The binder covers a patch formed by two helical stretches of its target, CCR4-Not complex component Not N-terminal domain-containing protein, from Opisthokonta. This surface mixes aromatic and aliphatic side chains with acidic and neutral polar ones.

The target sequence, which may be one domain of the protein: MRYPAGEIDRCLKKVAEGVETFEDIWQKVHSAPNHNQKEKYEQELKKEIKKLQRLRDQIKAWISSSEIKDKKALQEARKNIEQVCTLIHI

The starting design, a 64-residue minibinder: SRRLRELRSQLRQTRARLARVARRLREDPDSEELQLAMQFNVRMARKTIRQIAQAIREEAAANQ

Folding the sequences together gives this model.
């Protein structure tokens, strides 16, 4: 068995869901009515980033595997995670 | 409506961020950090535009 195709598919779904969740929380940070609510949403963003970073680490391992031939979807998912992770520095 | 005002404010903020990132990219075009920030803000602008369009449709339907 080269790799469990279902495991990759489930991971890619979790990335898409996590990125969408991040985007929704990001909008709430910029619409927050006060400092306490803004801090709440920022903490939620940090939690979401940690989940996405774990998924990215697994994706990077699969991208490095010679057993996986078509890596296009994995590379796209990794890039999507990197886009949201960059926001910590901006 | 309140929903639309909030969404339009979000779009203005995202466009302002895009303008700032674009200026910095002209000064440092090879910055991976700025390239990623540009891509994210473009995605957020598109998401917000879709949200505005959907809110307009929902308000029109509610007024039927």
């Amino acid at each position: 068995m080269r790799y469990p195709a279902g495991e990759i598919d489930r991971c890619l779904k979790k990335v898409a869901e996590g990125v969408e969740t991040f985007e929704d929380i990001w909008q709430k940070v910029h619409s927050a009515p006060n400092h306490n609510q803004k801090e709440k949403y920022e903490q939620e963003l940090k939690k979401e980033i940690k989940k996405l970073q774990r998924l990215r680490d697994q994706i990077k391992a699969w991208i490095s595997s010679s057993e996986i031939k078509d890596k296009k979807a994995l590379q796209e998912a990794r890039k999507n995670i990197e886009q949201v992770c960059t926001l910590i520095h901006i | 409506s309140r929903r639309l005002r909030e969404l339009r404010s979000q779009l203005r903020q995202t466009r302002a961020r895009l303008a700032r990132v674009a200026r910095r990219l002209r000064e440092d075009p090879d910055s991976e950090e700025l390239q990623l920030a540009m891509q994210f803000n473009v995605r957020m602008a598109r998401k917000t535009i879709r949200q505005i369009a959907q809110a307009i449709r929902e308000e029109a339907a509610a007024n039927q």

All structures and binding effects described here come from computation, not from measurement. At the start, the binder's first helix meets target Q27, H30 and S31, while its second helix spans both stretches, from target F22, E23 and W26 across to Q83, L87 and I90. Substitutions are always in the binder, and each mutant is made from, and compared with, the best design so far.

## Mutant 1: S9Q + Q10S + Q13A + R17Y

These substitutions all lie in the first helix. Binder S9 has no steady partner, Q10 hydrogen-bonds to target S31 and the backbone of target Q27, Q13 grazes target H30, and R17 hydrogen-bonds to that histidine.

The set is computed to be favorable and is carried forward. Q9 now hydrogen-bonds to the backbone of target H30 and, along with binder E6, rests against target S31. S10 touches target Q27, A13 meets target H30, and Y17 lies against target W26 and H30. A small residue beside an aromatic one may fit these target rings well, though no single substitution can be credited.

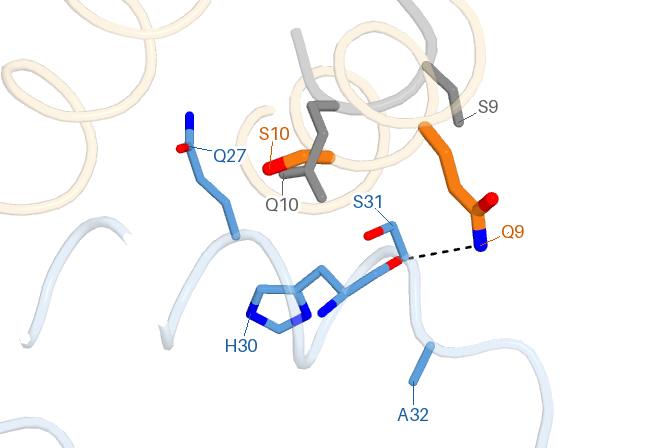
Q10S and S9Q, with old side chains in gray, new ones in orange, and target Q27, H30, S31 and A32 in blue. In every panel, a dashed line is a polar contact in that particular model; the text counts only contacts that most of the models share.

## Mutant 2: R20D

R20D reverses the charge of a first-helix residue with no lasting target contact. The effect is computed to be neutral, so R20 stays. The aspartate finds no partner either, which probably explains the tolerance, although binder Y17 now reaches target L87.

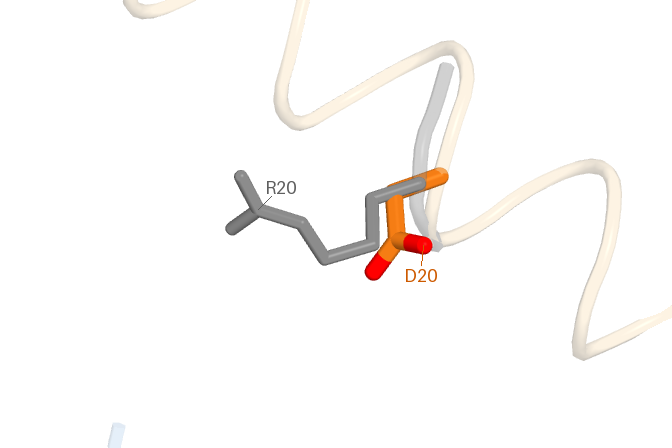
R20D, with no target residue near enough to draw.

## Mutant 3: K47R

Binder K47, in the second helix, lies against target E23 and forms salt bridges with target E23 and D24. Exchanging it for arginine is computed to be unfavorable, and lysine is retained. Arginine keeps the same charge and the same interactions, so the contacts do not explain the loss.

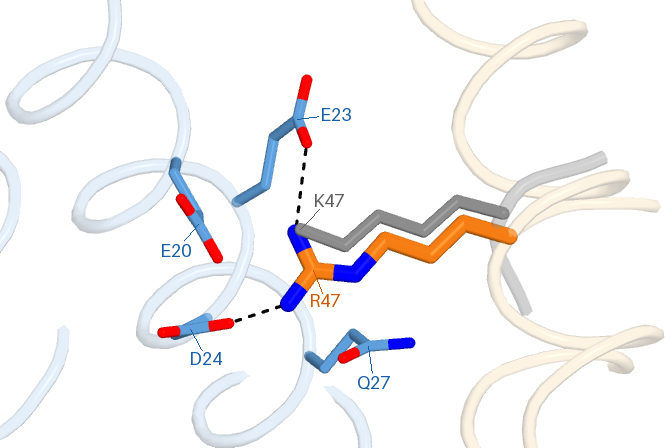
K47R beside target E20, E23, D24 and Q27.

## Mutant 4: E6Q

E6Q removes the charge from a first-helix side chain that rests on target S31. It is computed to make little difference and is not adopted. Glutamine touches the same serine, suggesting that this contact does not need a charge.

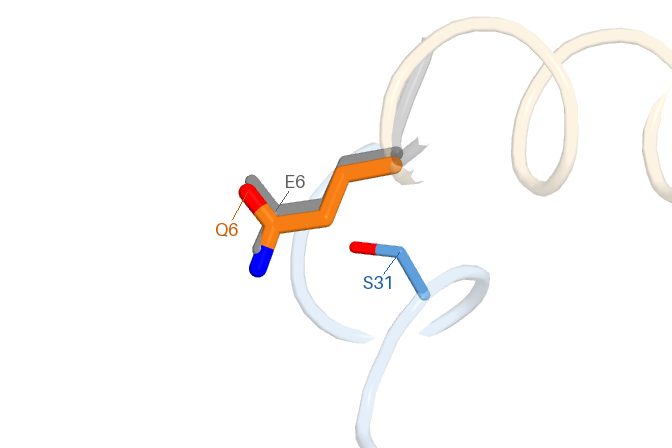
E6Q next to target S31.

## Mutant 5: N41F

N41F puts an aromatic ring in the second helix, where asparagine only brushes target W26. This is computed to be strongly favorable, and the mutant becomes the best design so far.

F41 sits against target W26 and L87, and binder A37 gains contact with target I90. The likely reason is that phenylalanine buries hydrophobic surface that the short, polar asparagine leaves poorly covered.

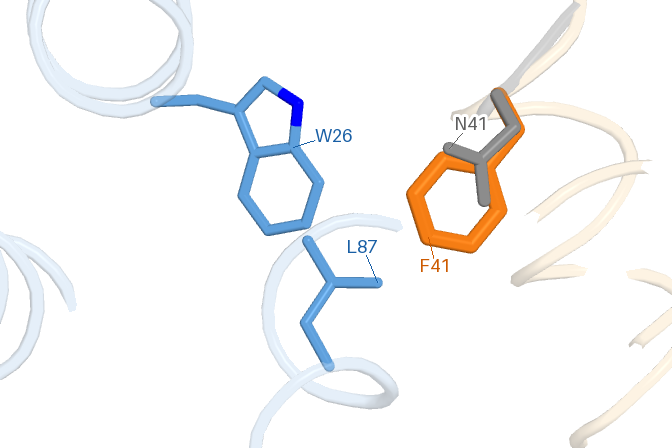
N41F with target W26 and L87.

## Mutant 6: M38R

M38R adds a charge at a second-helix position with no steady hold on the target. The result is computed to be neutral, and M38 remains. Arginine also stays out of the interface, probably the reason it matters little. Nearby, binder F40 picks up target E23, while binder Q39 loses its packing against target Q83.

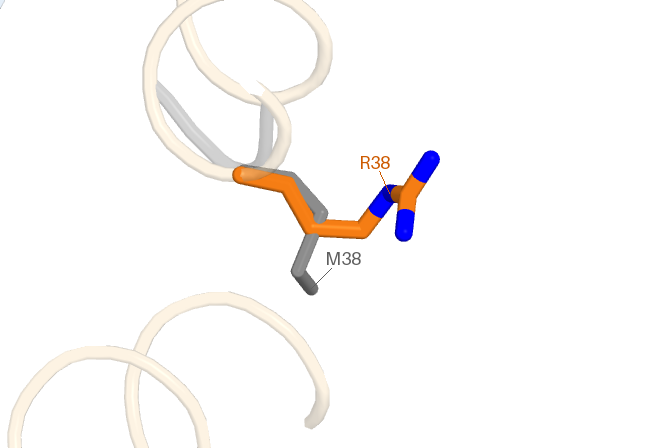
M38R, with no target residue within drawing range.

## Mutant 7: S10R + A13L + L36Q + M44N

In the first helix, S10 touches target Q27 and A13 touches target H30. In the second, L36 lies against target E82, Q83 and T86, and M44 against target E23, W26 and Q27.

Replacing them together is computed to be strongly unfavorable, and the set is dropped. No reliable binding arrangement emerges, so new contacts cannot be read. Crowding at the small positions and lost nonpolar packing at the others are plausible causes that cannot be separated here.

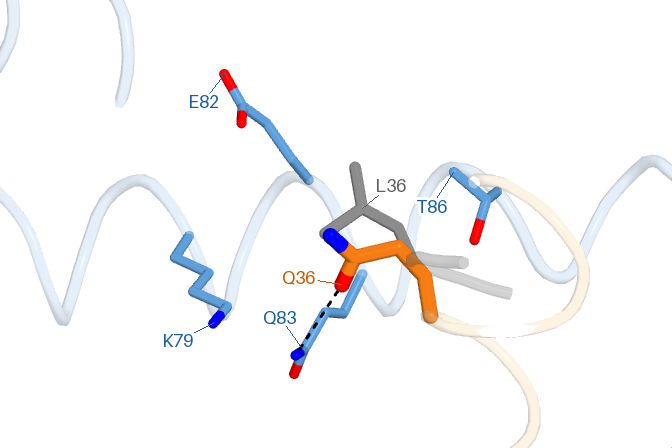
L36Q with target K79, E82, Q83 and T86.

## Mutant 8: L36F

L36F enlarges the leucine that contacts target E82, Q83 and T86. The ring is computed to be unfavorable, so leucine stays.

F36 meets target Q83, V84 and L87. Binder F40 gains target E23, but binder Q39 loses its hydrogen bond and packing with target Q83, and binder S10 leaves target Q27. The extra bulk seems to unsettle other contacts.

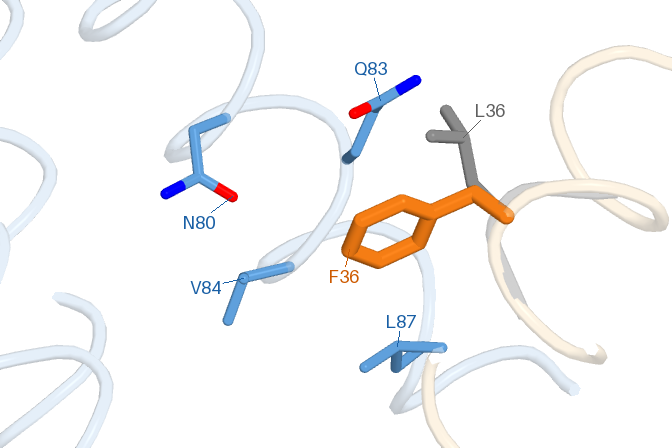
L36F near target N80, Q83, V84 and L87, with the old binder overlaid on the new pose.

## Mutant 9: M44H

M44H replaces a flexible side chain lying across target E23, W26 and Q27. The substitution is computed to be unfavorable and is set aside.

Histidine keeps those neighbors and adds a hydrogen bond to target E23, while binder F40 trades target W26 for E23. The new bond may not repay the cost of placing a rigid, polar ring beside hydrophobic packing.

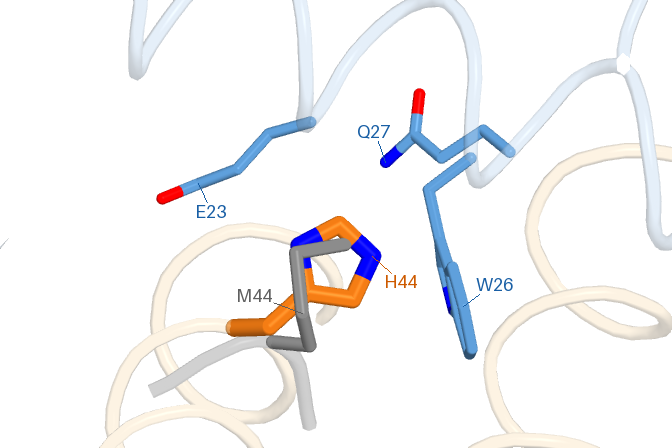
M44H against target E23, W26 and Q27.

## Mutant 10: E6D

E6D shortens the side chain touching target S31 while keeping its charge. Binding is computed to be essentially unchanged, and E6 is kept. Aspartate still reaches the serine, though binder A37 loses target I90. Taken with E6Q, this suggests an undemanding position.

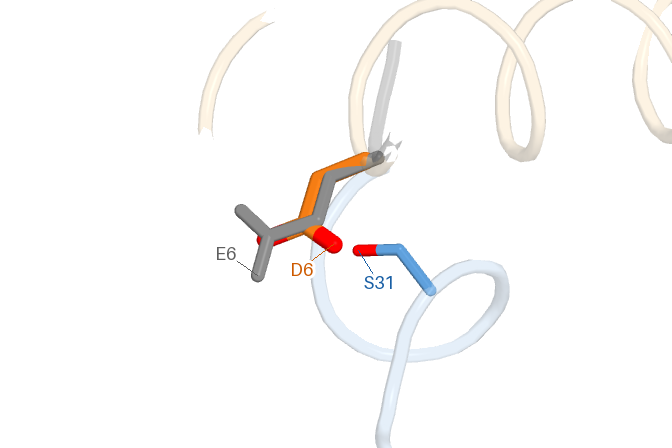
E6D next to target S31.

## Mutant 11: R24T + E33D + L36K + F41V

Binder R24, in the first helix, skims target I90. In the second helix, E33 touches target T86, L36 meets target E82, Q83 and T86, and F41 covers target W26 and L87.

The combination is computed to be highly unfavorable and is discarded. The binder can no longer be placed with confidence. Shrinking F41 and putting a charge at position 36 could both remove hydrophobic packing, but their shares are unknown.

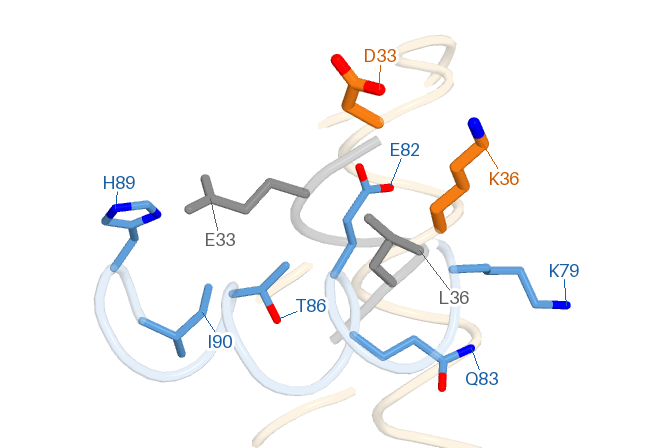
L36K and E33D overlaid on the earlier design's pose, with target K79, E82, Q83, T86, H89 and I90.

## Mutant 12: L7H + A37Y + F41I + R43N

First-helix L7 only grazes target Q27. On the second helix, A37 touches target I90, F41 covers target W26 and L87, and R43 forms a salt bridge to target E23 and a hydrogen bond to target Q83.

Together the substitutions are computed to be strongly unfavorable, and none is kept. With no dependable model of the complex, any cause is tentative: tyrosine may crowd the interface, or the other replacements may weaken packing and charge pairing.

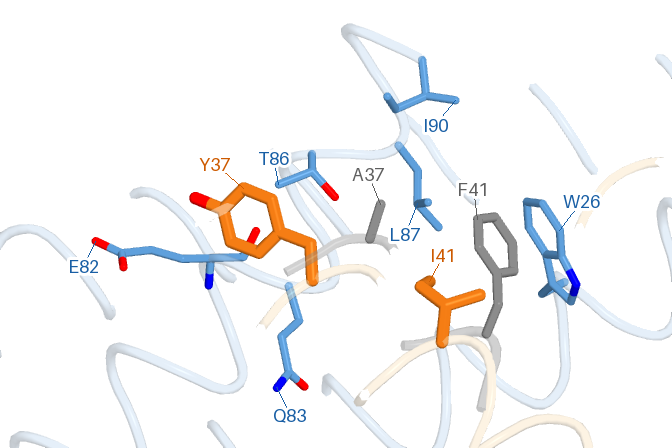
A37Y and F41I overlaid on the earlier design's pose, with target W26, E82, Q83, T86, L87 and I90.

## Mutant 13: R43M

Here the arginine linking target E23 and Q83 is replaced alone, by methionine. The change is computed to be unfavorable, so R43 stays.

M43 rests against target E23 without the salt bridge or hydrogen bond. Packing is also lost between binder L36 and target E82, and between binder Q39 and target Q83. This site appears to need arginine's charged, hydrogen-bonding tip as well as its reach.

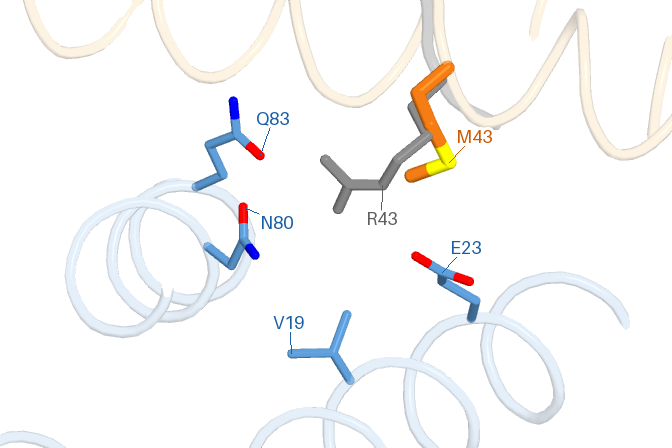
R43M among target V19, E23, N80 and Q83.

## Mutant 14: S10A

S10A removes the hydroxyl from the serine beside target Q27. Its effect is computed to be negligible, and serine remains. Alanine keeps the contact, and binder F40 adds target E23. The hydroxyl therefore seems dispensable.

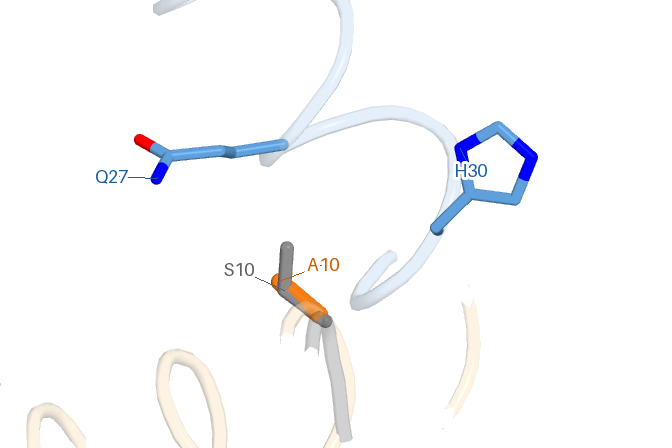
S10A with target Q27 and H30.

## Mutant 15: A45I

A45I enlarges a second-helix residue that makes no steady target contact. It is computed to be favorable, giving a new best design so far.

Isoleucine does not engage the target either, but binder T14 now hydrogen-bonds to target W26. The benefit is presumably indirect, perhaps through packing between the binder's helices that adjusts how they meet the target.

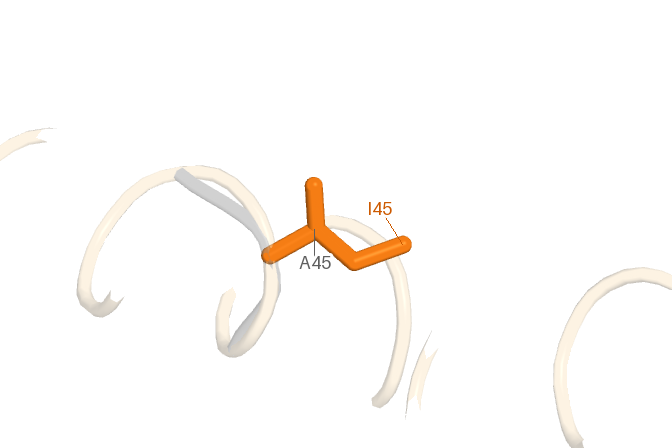
A45I, with no target residue close enough to show.

## Mutant 16: L7H

L7H, previously part of a group, now comes alone at the leucine that brushes target Q27. The outcome is computed to be strongly unfavorable, and leucine is retained.

Histidine has no steady target partner, and the binder shifts. Binder T14 loses its hydrogen bond to target W26, and binder E32 and L36 part from target E82. Since the leucine hardly meets the target, it may instead support the binder's own fold.

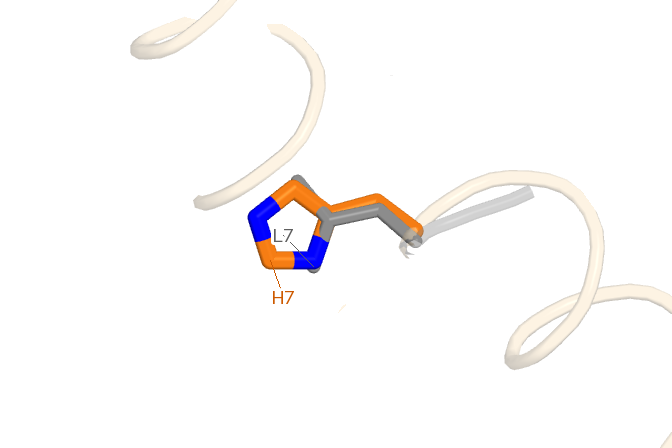
L7H, with the old binder overlaid on the new pose and no target residue near enough to draw.

## Mutant 17: Q51F

Binder Q51, in the second helix, hydrogen-bonds to target Q27. Phenylalanine in its place is computed to be unfavorable and is not carried forward.

The ring touches the same glutamine but cannot supply the hydrogen bond, a likely source of the penalty. Binder Q39 also loses packing with target Q83, as does binder M44 with target W26.

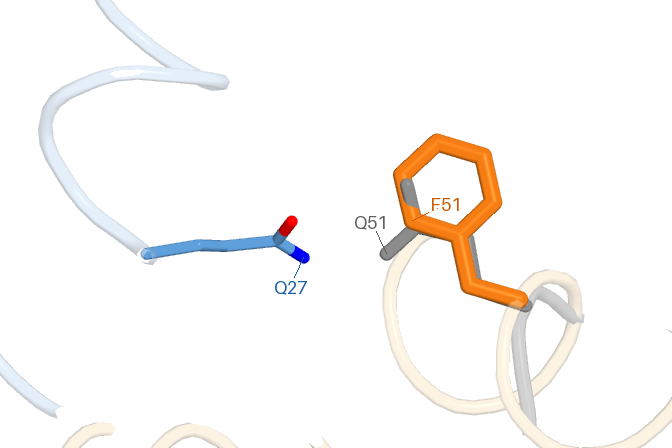
Q51F beside target Q27.

## Mutant 18: F40T

F40T puts a small polar residue where the second helix presses a ring against target F22, E23, W26, V84 and L87. This is computed to be highly unfavorable, so F40 stays.

Threonine hydrogen-bonds to the backbone of target Q83 and touches target Q83, V84 and L87, but no longer reaches the other helical stretch. Binder M44 gains target L87, while binder L36 and Q39 lose some packing. The ring's value probably lies in filling the hydrophobic space between the stretches.

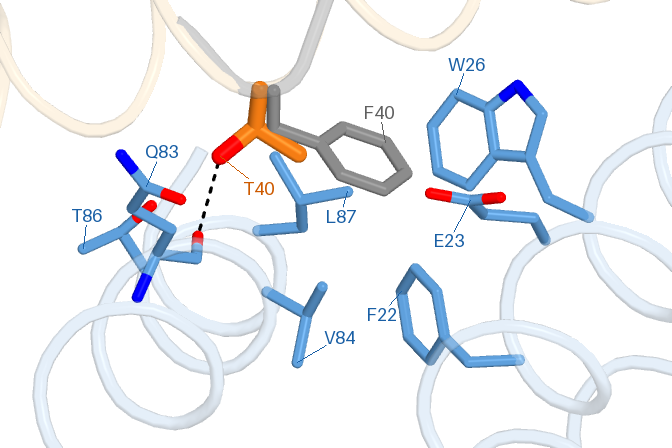
F40T among target F22, E23, W26, Q83, V84, T86 and L87.

## Mutant 19: A13L + R24A + E33R + F40W

Binder A13 touches target H30, R24 skims target I90, E33 meets target T86 and H89, and F40 spans the hydrophobic patch. The combined change is computed to be strongly unfavorable and is dropped.

L13 and R33 keep their predecessors' partners, A24 has none, and W40 contacts target F22, W26, Q83, V84 and L87. Binder Y17 gains target I90, but binder Q9, L36 and Q39 lose some packing. The larger side chains may fit poorly, although the contacts do not readily explain so large a penalty.

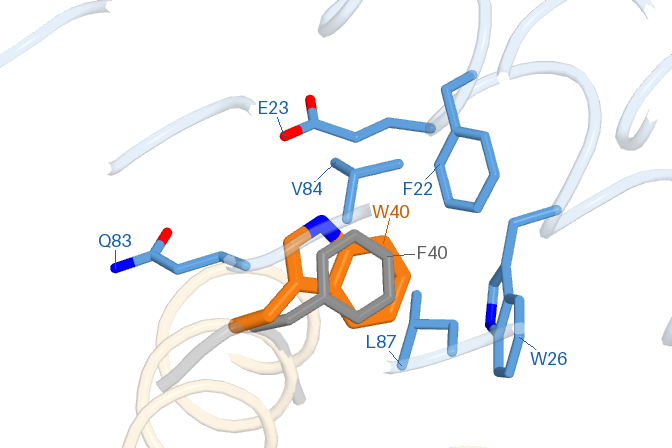
F40W among target F22, E23, W26, Q83, V84 and L87.

## The final design and what the target wants

The overall best carries S9Q + Q10S + Q13A + R17Y + N41F + A45I, and its binding is computed to be far more favorable than that of the starting design, with a confidently predicted interface.

Its sequence: SRRLRELRQSLRATRAYLARVARRLREDPDSEELQLAMQFFVRMIRKTIRQIAQAIREEAAANQ

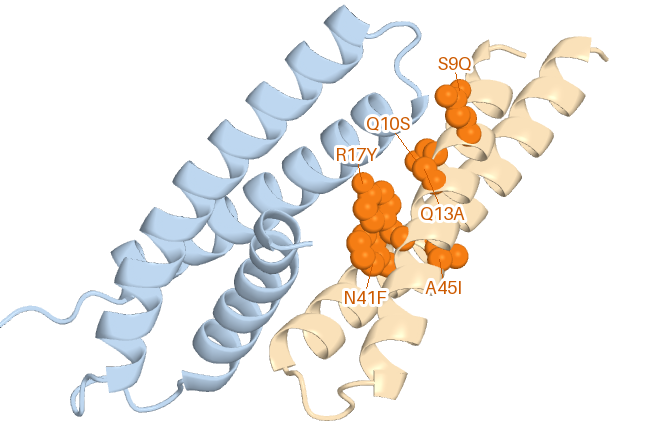
The whole final complex, with the target in pale blue, the binder in pale orange, and side chains that differ from the start as orange spheres.

The predictions favor a hydrophobic center on the binder's second helix. Phenylalanines at binder positions 40 and 41 cover target W26 and L87, with F40 also reaching target F22 and V84. Beside them, leucine is preferred to phenylalanine at 36, and methionine to histidine at 44.

Around this center, they favor matched polar partners: binder R43 for target E23 and Q83, binder K47 for target E23 and D24, and binder Q51 for target Q27. On the first helix, Q9, small residues at 10 and 13, and Y17 are favored as a group along target W26, Q27, H30 and S31. Leucine at binder position 7 and isoleucine at 45 are also preferred despite little or no target contact, while positions 6, 20 and 38 tolerate the substitutions tried.

The predictions argue against shrinking the central aromatic residues, trading the polar partners at 43 and 51 for hydrophobic ones, and assuming that a conservative exchange such as K47R, or a change away from the interface, comes without cost.